Antibody variants against an Enterococcus bacteriocin immunity protein

This site on the Enterococcus bacteriocin immunity protein poses a problem of mixed chemistry. Its helices display greasy leucines among polar and charged side chains, while the connecting loop exposes backbone groups that can form hydrogen bonds. A binder has to fit this uneven surface and make up for the water it displaces. All structures and binding effects described here are computed, and none has been measured.

Target sequence: MSDLKWYAGGAERKKEAMKLIESLMAELPNEAHLEPLRKMLVSYHEELMKEQSAIPYILSRFNIEVSKVLLDHGITLSEKPAEQLKELSRLSNIRYGY

Starting antibody Fv: VH: QVQLQESGPGLVKPSETLSLTCTVSGFSISFQFWHWVRQAPGKGLEWLGVIVNDVANKYNTPFTSRLTISVDTSKNQFSLKLSSVTAADTAVYYCARQKDRYFAHWGQGTLVTVSS VL: EIVLTQSPDFQSVTPKEKVTITCRASQSIGSDLHWYQQKPDQSPKLLIKHASTLQSGIPSRFSGSGSGTDFTLTINSLEAEDAATYYCQQSLNMRVTFGQGTKLEIK

In silico complex, binder last:
């Protein structure tokens, strides 16, 4: 069982999520077949930065949309990018006061 | 070492639901492609479906009304339920992990017999 | 649905001979065709990936070729342990199909 991260509020969750997205984009090879995933990650990074929706809502959509992008485009991830996505996905499950 | 192991009842009565679990060890189940494939005795391989996490799936067309594939991330397991079974569903059932566009890892297979 | 048709369905062969198995796809699948060996009571084992790339640990007597719709698996000098059923597989649009299988027997 992996450890749960404690976050005091939405601003800290946003900061960690943006850091993980930036790290993930840096780890992805610059290959054409990965462009749908890269485009999705850029879109989420921008949405988080602008905060036009509540941070928990933005993060809760992430797991669903990334899974669909992977399946629809047949994108297979190596272990490290998959672990980074798993960590990013966990931020959508952490609640205040937890 | 990635290992997959199927588990579940070997005998299922007609009209009931076939239920199997694949336990994944040595690798995280998250954000990977997990498949079920079956093989009736003396017959070829038949793809059933694929899932990514517990939210994105594709099922082989003949099975869309009877098949459910799901993932339990906390247990590192994914599962198969096939409802309303008949003798035609008697087969060895394999779970498999896709790498690129091929199956790099297979479970050992488990025989499920549908019989009164 | 992409149909993969293998030929022949069955072949009885003598050791040391060259064996050729074909797989034809109902539409172009590029080079994304993969070959498996399955012995009785065992799981399929990957032999060739992406039409022509030999999987690590597979003997060099196995080779694959082809692209588009026509693909070939070759066993250059058959050994007794190669008696098995062979399947081709594709996964365009993440929808998987297998060929019907080719059973090889010795003698």

Binder residues are marked HC (heavy chain) or LC (light chain), and unmarked residues belong to the target. Numbering runs sequentially along each chain. Each variant is made from, and compared with, the best design so far, called the reference.

HC F33, in CDR-H1, rests against target L70, L71, G74 and I75, where helix meets loop. Is HC F33Y likely to make the binder stickier?

Result: No, it is predicted to be less sticky. Tyrosine still meets L70 and L71 and hydrogen-bonds to the backbone of L70 and I75. Those bonds may not repay the cost of burying and accommodating a hydroxyl. The starting design remains the reference.

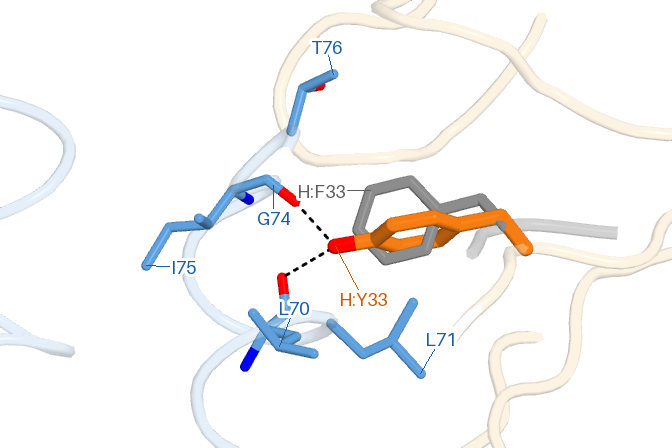
HC F33Y is shown with the old side chain in gray, the new one in orange, and target L70, L71, G74, I75 and T76 in blue. In every panel, a dashed line is a polar contact in that particular model; the text goes by what most predictions agree on, which may be fewer bonds.

HC N53, in CDR-H2, hydrogen-bonds to N63 and S67 on a target helix. What verdict would you give HC N53D?

Result: Neutral; predicted binding is about flat, and the substitution is not kept. Aspartate loses the hydrogen bonds and only grazes S67, which suggests that those bonds bring little net benefit.

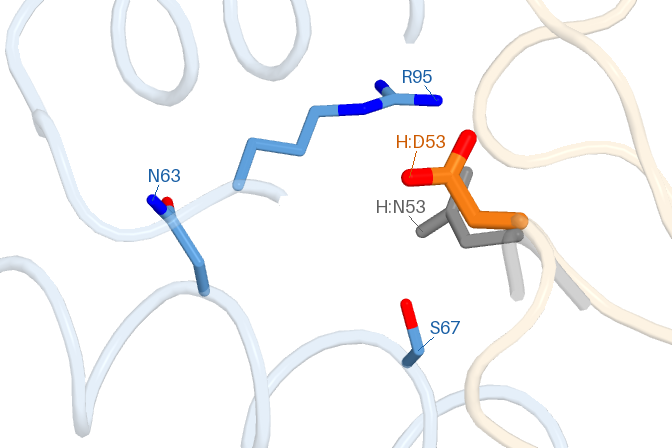
HC N53D is shown with target N63, S67 and R95.

HC N57, also in CDR-H2, makes only glancing contact with L71. Is the HC N57M variant worse at binding than the reference?

Result: No, it is predicted to be better, and it becomes the reference. Methionine touches L71 just as lightly, so the contacts do not explain the gain. An effect on the antibody loop itself is possible.

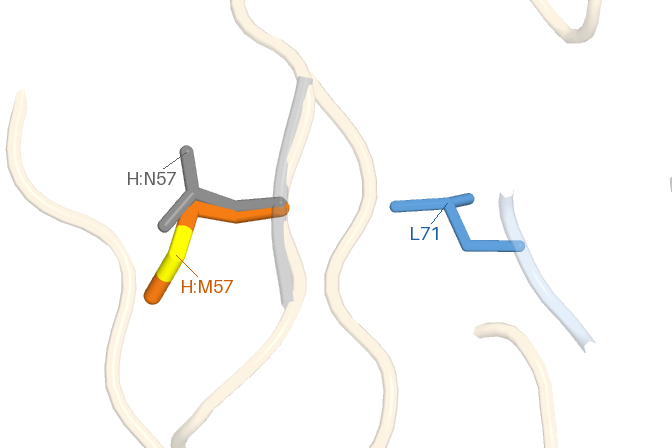
HC N57M is shown beside target L71.

HC M57 now sits at the fringe of L71. What does HC M57T do to binding?

Result: It impairs predicted binding, so methionine stays. Threonine also skims L71, while HC F33 gains contact with T76 and HC V55 with S67. These additions do not account for the decline; perhaps a short, branched side chain supports CDR-H2 less well.

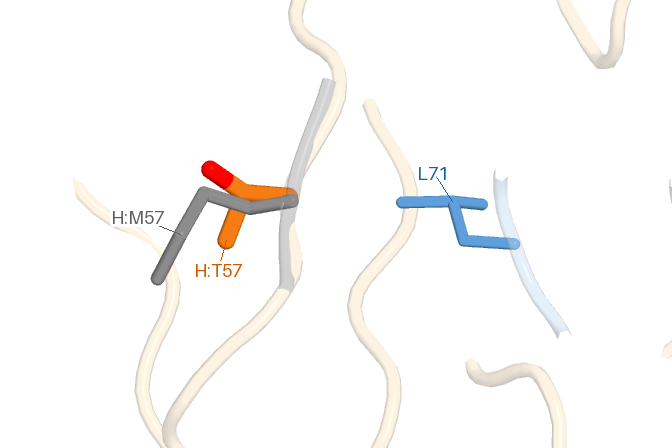
HC M57T is shown beside target L71.

HC V50, in CDR-H2, lies against L71. Does the HC V50N variant bind less or more avidly than the reference?

Result: Far less avidly, by prediction. Asparagine scarcely reaches L71, although HC F33 and HC Q98 pick up T76. A polar amide is probably a poor replacement for valine beside a leucine, which offers its side chain no hydrogen bond.

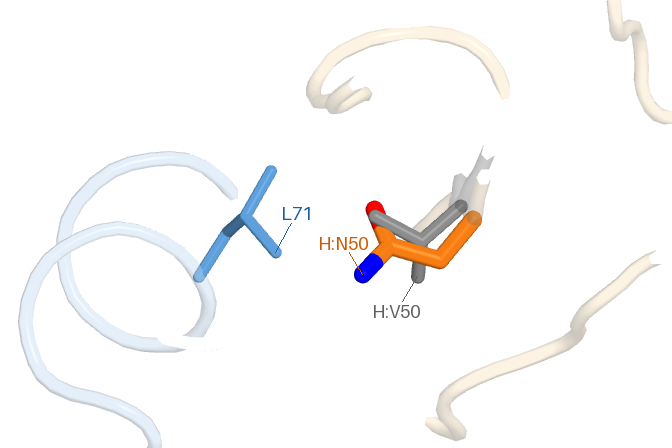
HC V50N is shown beside target L71.

In the current reference, HC N53 hydrogen-bonds to S67 alone. If we introduce HC N53S, should we expect the binder to improve?

Result: No, expect no meaningful change, and asparagine stays. Serine keeps the bond to S67, so a small hydroxyl side chain appears to fit this spot about as well as the amide.

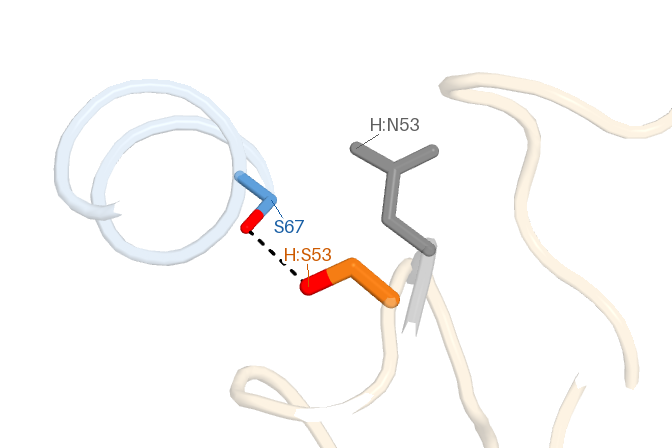
HC N53S is shown beside target S67.

HC A56, in CDR-H2, nestles against S67, K68 and L71. Is HC A56R likely to make the binder stickier?

Result: No, it is predicted to be far less sticky. The variant cannot be placed reliably on the target, so its contacts are unknown. A long, positive arginine would plausibly crowd the helix and repel K68.

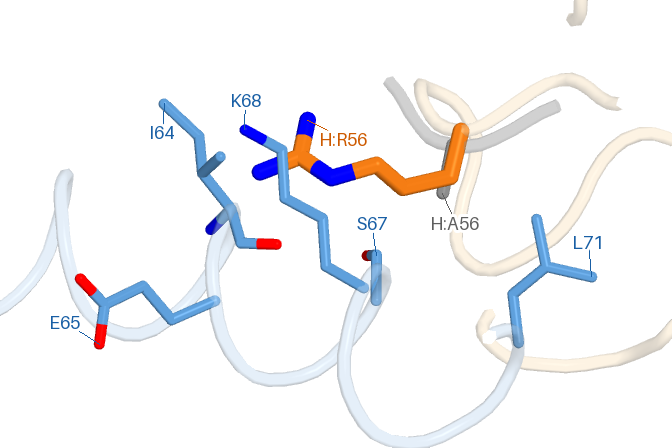
HC A56R is laid onto the reference's pose, with target I64, E65, S67, K68 and L71.

LC M94, in CDR-L3, leans on L71 and G74. What verdict would you give LC M94F?

Result: Unfavorable; predicted binding goes down. Phenylalanine leaves L71 and lies against D72, H73 and G74, while HC F33 and HC Q98 gain T76. The rigid ring seems unable to reach the leucine as flexible methionine does, and meets more polar neighbors instead.

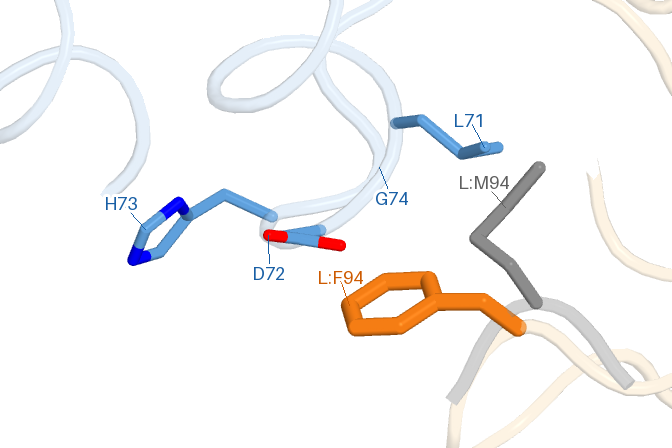
LC M94F is shown with target L71, D72, H73 and G74.

HC N53 still makes its hydrogen bond to S67. Is the HC N53H variant worse at binding than the reference?

Result: Yes, it is predicted to be far worse. Histidine only brushes S67, and HC V50 loses L71, though HC V52 gains L70 and HC F33 and HC Q98 gain T76. Since aspartate gives up the hydrogen bond harmlessly, the ring's bulk is the likelier cause.

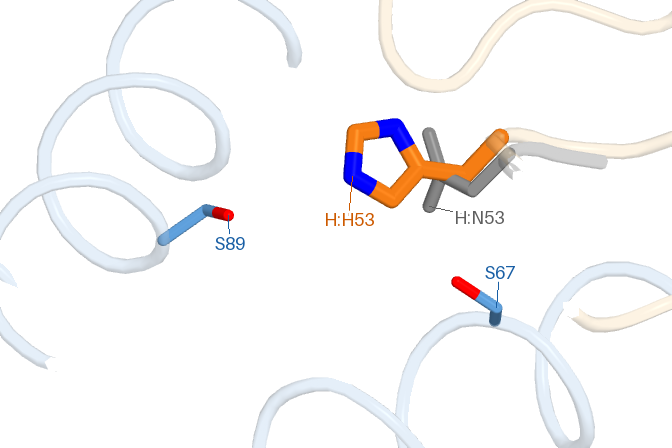
HC N53H is shown with target S67 and S89.

Threonine offers a hydroxyl in place of the HC N53 amide that bonds to S67. What does HC N53T do to binding?

Result: It greatly impairs predicted binding, and the modelled complex is too uncertain for contacts to be read. Serine is tolerated, so threonine's extra methyl group, branching close to the backbone, may crowd the site or distort the loop.

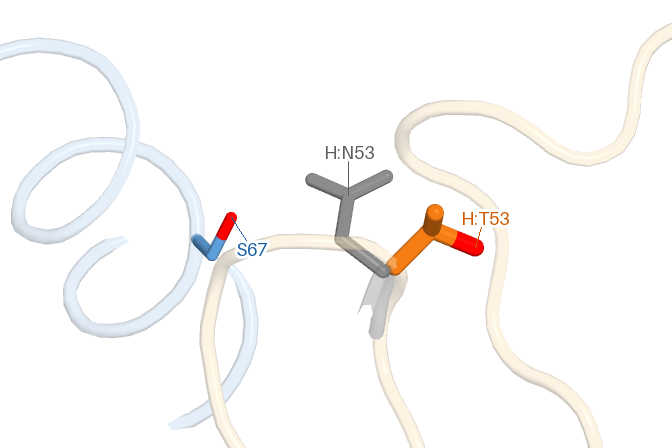
HC N53T is laid onto the reference's pose, with target S67.

HC R101, in CDR-H3, hydrogen-bonds to the backbone of H73. Does the HC R101A variant bind less or more avidly than the reference?

Result: More avidly, by prediction, and the substitution joins HC N57M in the reference. Alanine makes no lasting target contact, but HC F31 gains A82, and HC F33 and HC Q98 gain T76. The T76 contacts also appear in poorer variants, so they cannot be the whole explanation. Holding a flexible, charged arginine here may cost more than its hydrogen bond returns.

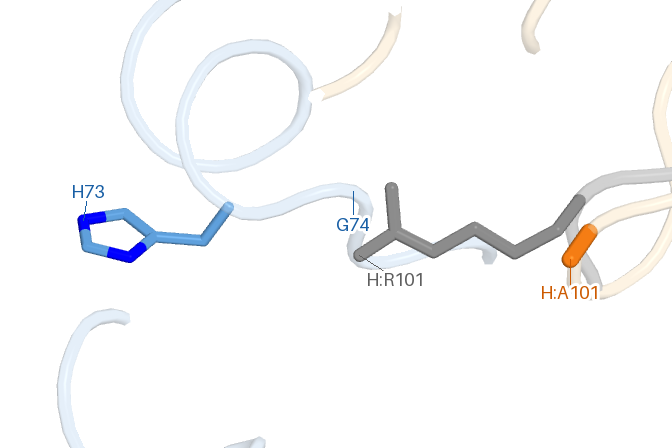
HC R101A is shown with target H73 and G74.

HC V52, in CDR-H2, fits against S67 and L71. If we introduce HC V52L, should we expect the binder to improve?

Result: No, expect a large decline. Leucine keeps S67 but trades L71 for L70. Meanwhile HC F31 loses L70, HC V50 loses L71 and HC V55 loses I64. The longer side chain probably wedges its neighbors away from the helix.

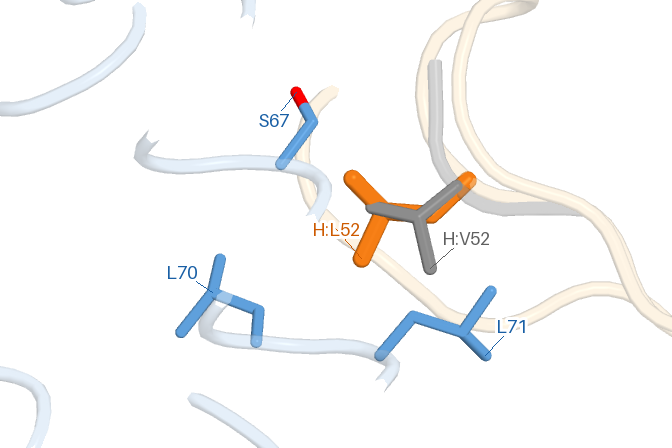
HC V52L is shown with target S67, L70 and L71.

LC S91, in CDR-L3, has no consistent contact with the target. Is LC S91N likely to make the binder stickier?

Result: No, predicted binding is essentially unchanged, and serine stays. Asparagine does not engage the target either, which probably explains why this polar exchange matters so little.

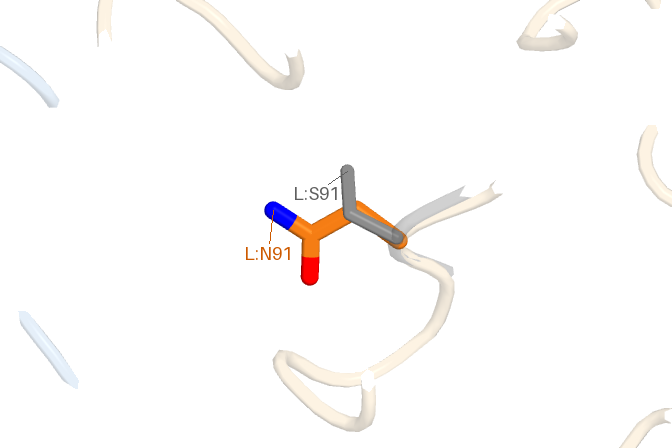
LC S91N is shown with no target residue close enough to be drawn.

HC F33 now covers L70, L71, G74, I75 and T76. What verdict would you give HC F33G?

Result: Strongly unfavorable; predicted binding falls sharply. Glycine holds no steady contact, and HC S30 loses K86, HC F31 loses A82 and HC Q98 loses T76. Removing the side chain likely leaves a cavity and may loosen CDR-H1.

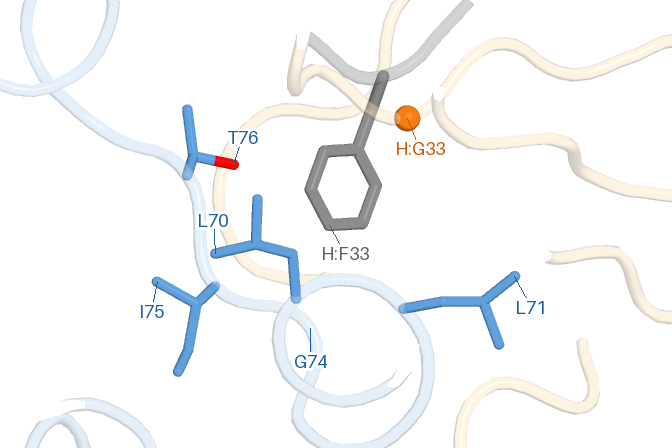
HC F33G is shown with target L70, L71, G74, I75 and T76.

HC F31, in CDR-H1, lies between the target helices, touching V66, L70, A82, L85, K86 and S89. Is the HC F31W variant worse at binding than the reference?

Result: No, it is predicted to be about equivalent, and phenylalanine stays. Tryptophan adds N63 and S67, gives up S89 and keeps the rest. This groove apparently accepts a larger aromatic ring without rewarding it.

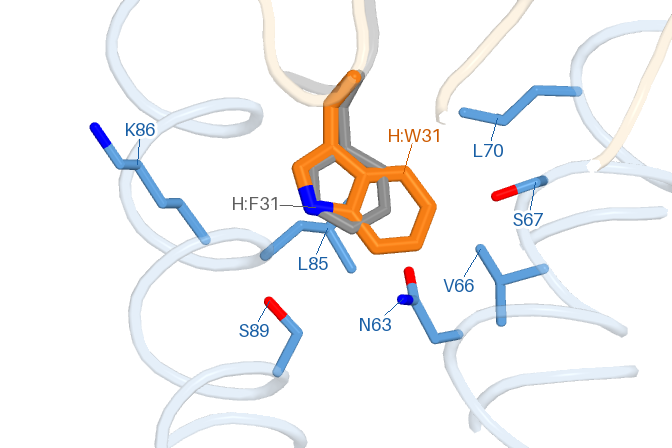
HC F31W is shown with target N63, V66, S67, L70, L85, K86 and S89.

The same HC F31 ring has V66, L70 and L85 among its partners. What does HC F31N do to binding?

Result: It severely impairs predicted binding. Asparagine touches A82 and L85 and hydrogen-bonds to the A82 backbone, but loses V66, L70, K86 and S89. The new bond seemingly cannot replace the broad nonpolar cover that either aromatic ring provides.

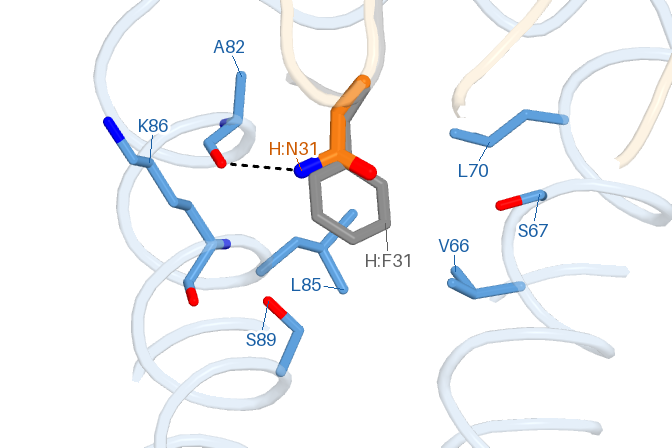
HC F31N is shown with target V66, S67, L70, A82, L85, K86 and S89.

HC K58, in CDR-H2, rests on L71. Does the HC K58W variant bind less or more avidly than the reference?

Result: Far less avidly, by prediction. No dependable bound arrangement emerges, so any reason is tentative. Tryptophan may be too wide for a space that suits slender lysine, and it removes a positive charge near D72.

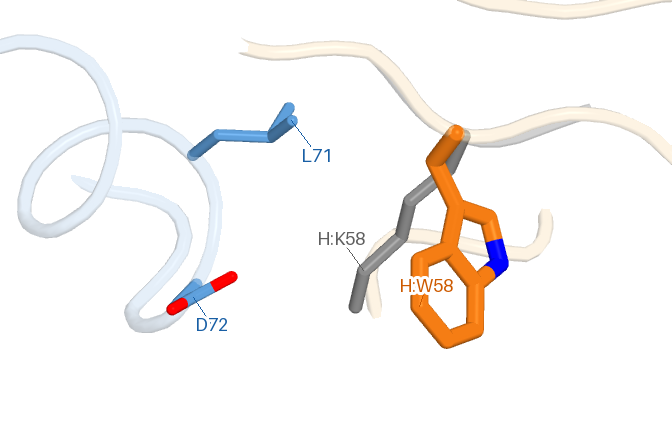
HC K58W is shown with target L71 and D72.

HC F33 still spans L70 and L71 on the helix and G74, I75 and T76 in the loop. If we introduce HC F33L, should we expect the binder to improve?

Result: Yes, improvement is expected, and this variant becomes the reference. Leucine touches only L70 and G74, while HC F31 loses A82 and HC K58 loses L71, so added contact does not explain the gain. Taken with tyrosine and glycine, the result suggests that this corner needs nonpolar filling but accommodates leucine more comfortably than a ring.

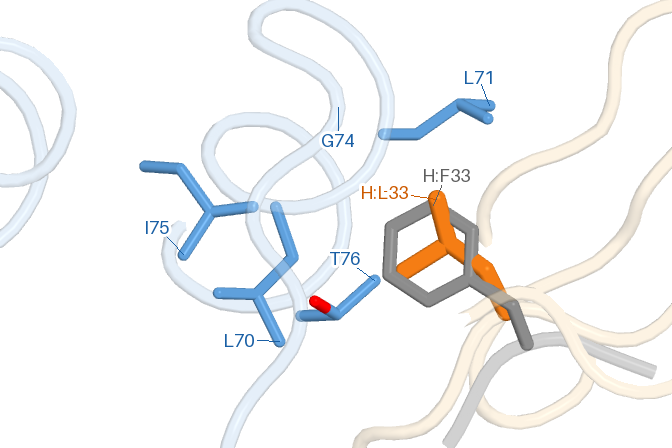
HC F33L is shown with target L70, L71, G74, I75 and T76.

The best design overall carries HC F33L+N57M+R101A. It is predicted to bind far better than the starting design, and its interface is modelled with confidence.

Final sequence: VH: QVQLQESGPGLVKPSETLSLTCTVSGFSISFQLWHWVRQAPGKGLEWLGVIVNDVAMKYNTPFTSRLTISVDTSKNQFSLKLSSVTAADTAVYYCARQKDAYFAHWGQGTLVTVSS VL: EIVLTQSPDFQSVTPKEKVTITCRASQSIGSDLHWYQQKPDQSPKLLIKHASTLQSGIPSRFSGSGSGTDFTLTINSLEAEDAATYYCQQSLNMRVTFGQGTKLEIK

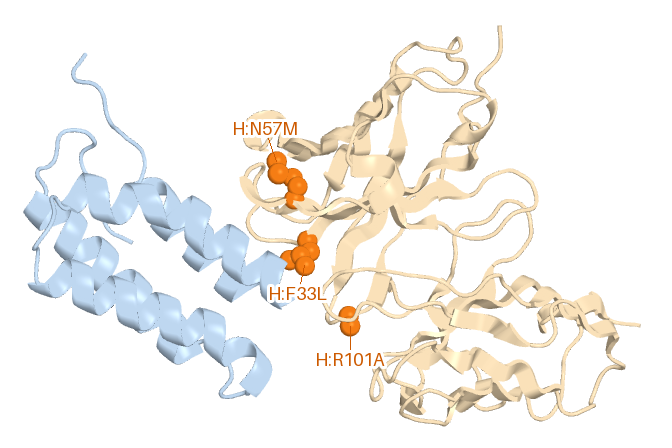
The whole final complex is shown with the target in pale blue, the binder in pale orange and the side chains of HC F33L+N57M+R101A as orange spheres.

Against this target, the predictions favor closely fitted nonpolar contact around L70, L71 and the neighboring groove. They favor an aromatic ring at HC 31 and a medium-sized hydrophobic side chain, leucine, at HC 33. Around L71, they prefer valine at HC 50 and HC 52, alanine at HC 56, lysine at HC 58 and methionine at LC 94, although each is compared with only one alternative. At the margins, methionine at HC 57 and alanine at HC 101 are favored despite making little or no direct contact.

Polar contacts border this core. In the final model, HC Q32 hydrogen-bonds to the L77 backbone, the HC D100 backbone to T76, and HC S28 to K86, though no variant tests their worth. HC 53, facing N63 and S67, accepts asparagine, aspartate or serine, all small, polar and unbranched at the beta carbon.

The predictions disfavor added bulk at HC 52, HC 56 and HC 58, a ring or beta branch at HC 53, and a ring at LC 94. They also disfavor emptying HC 33 or putting polar groups at HC 31, HC 33 or HC 50. At this site, a side chain's fit is a better guide to predicted binding than the hydrogen bonds it adds.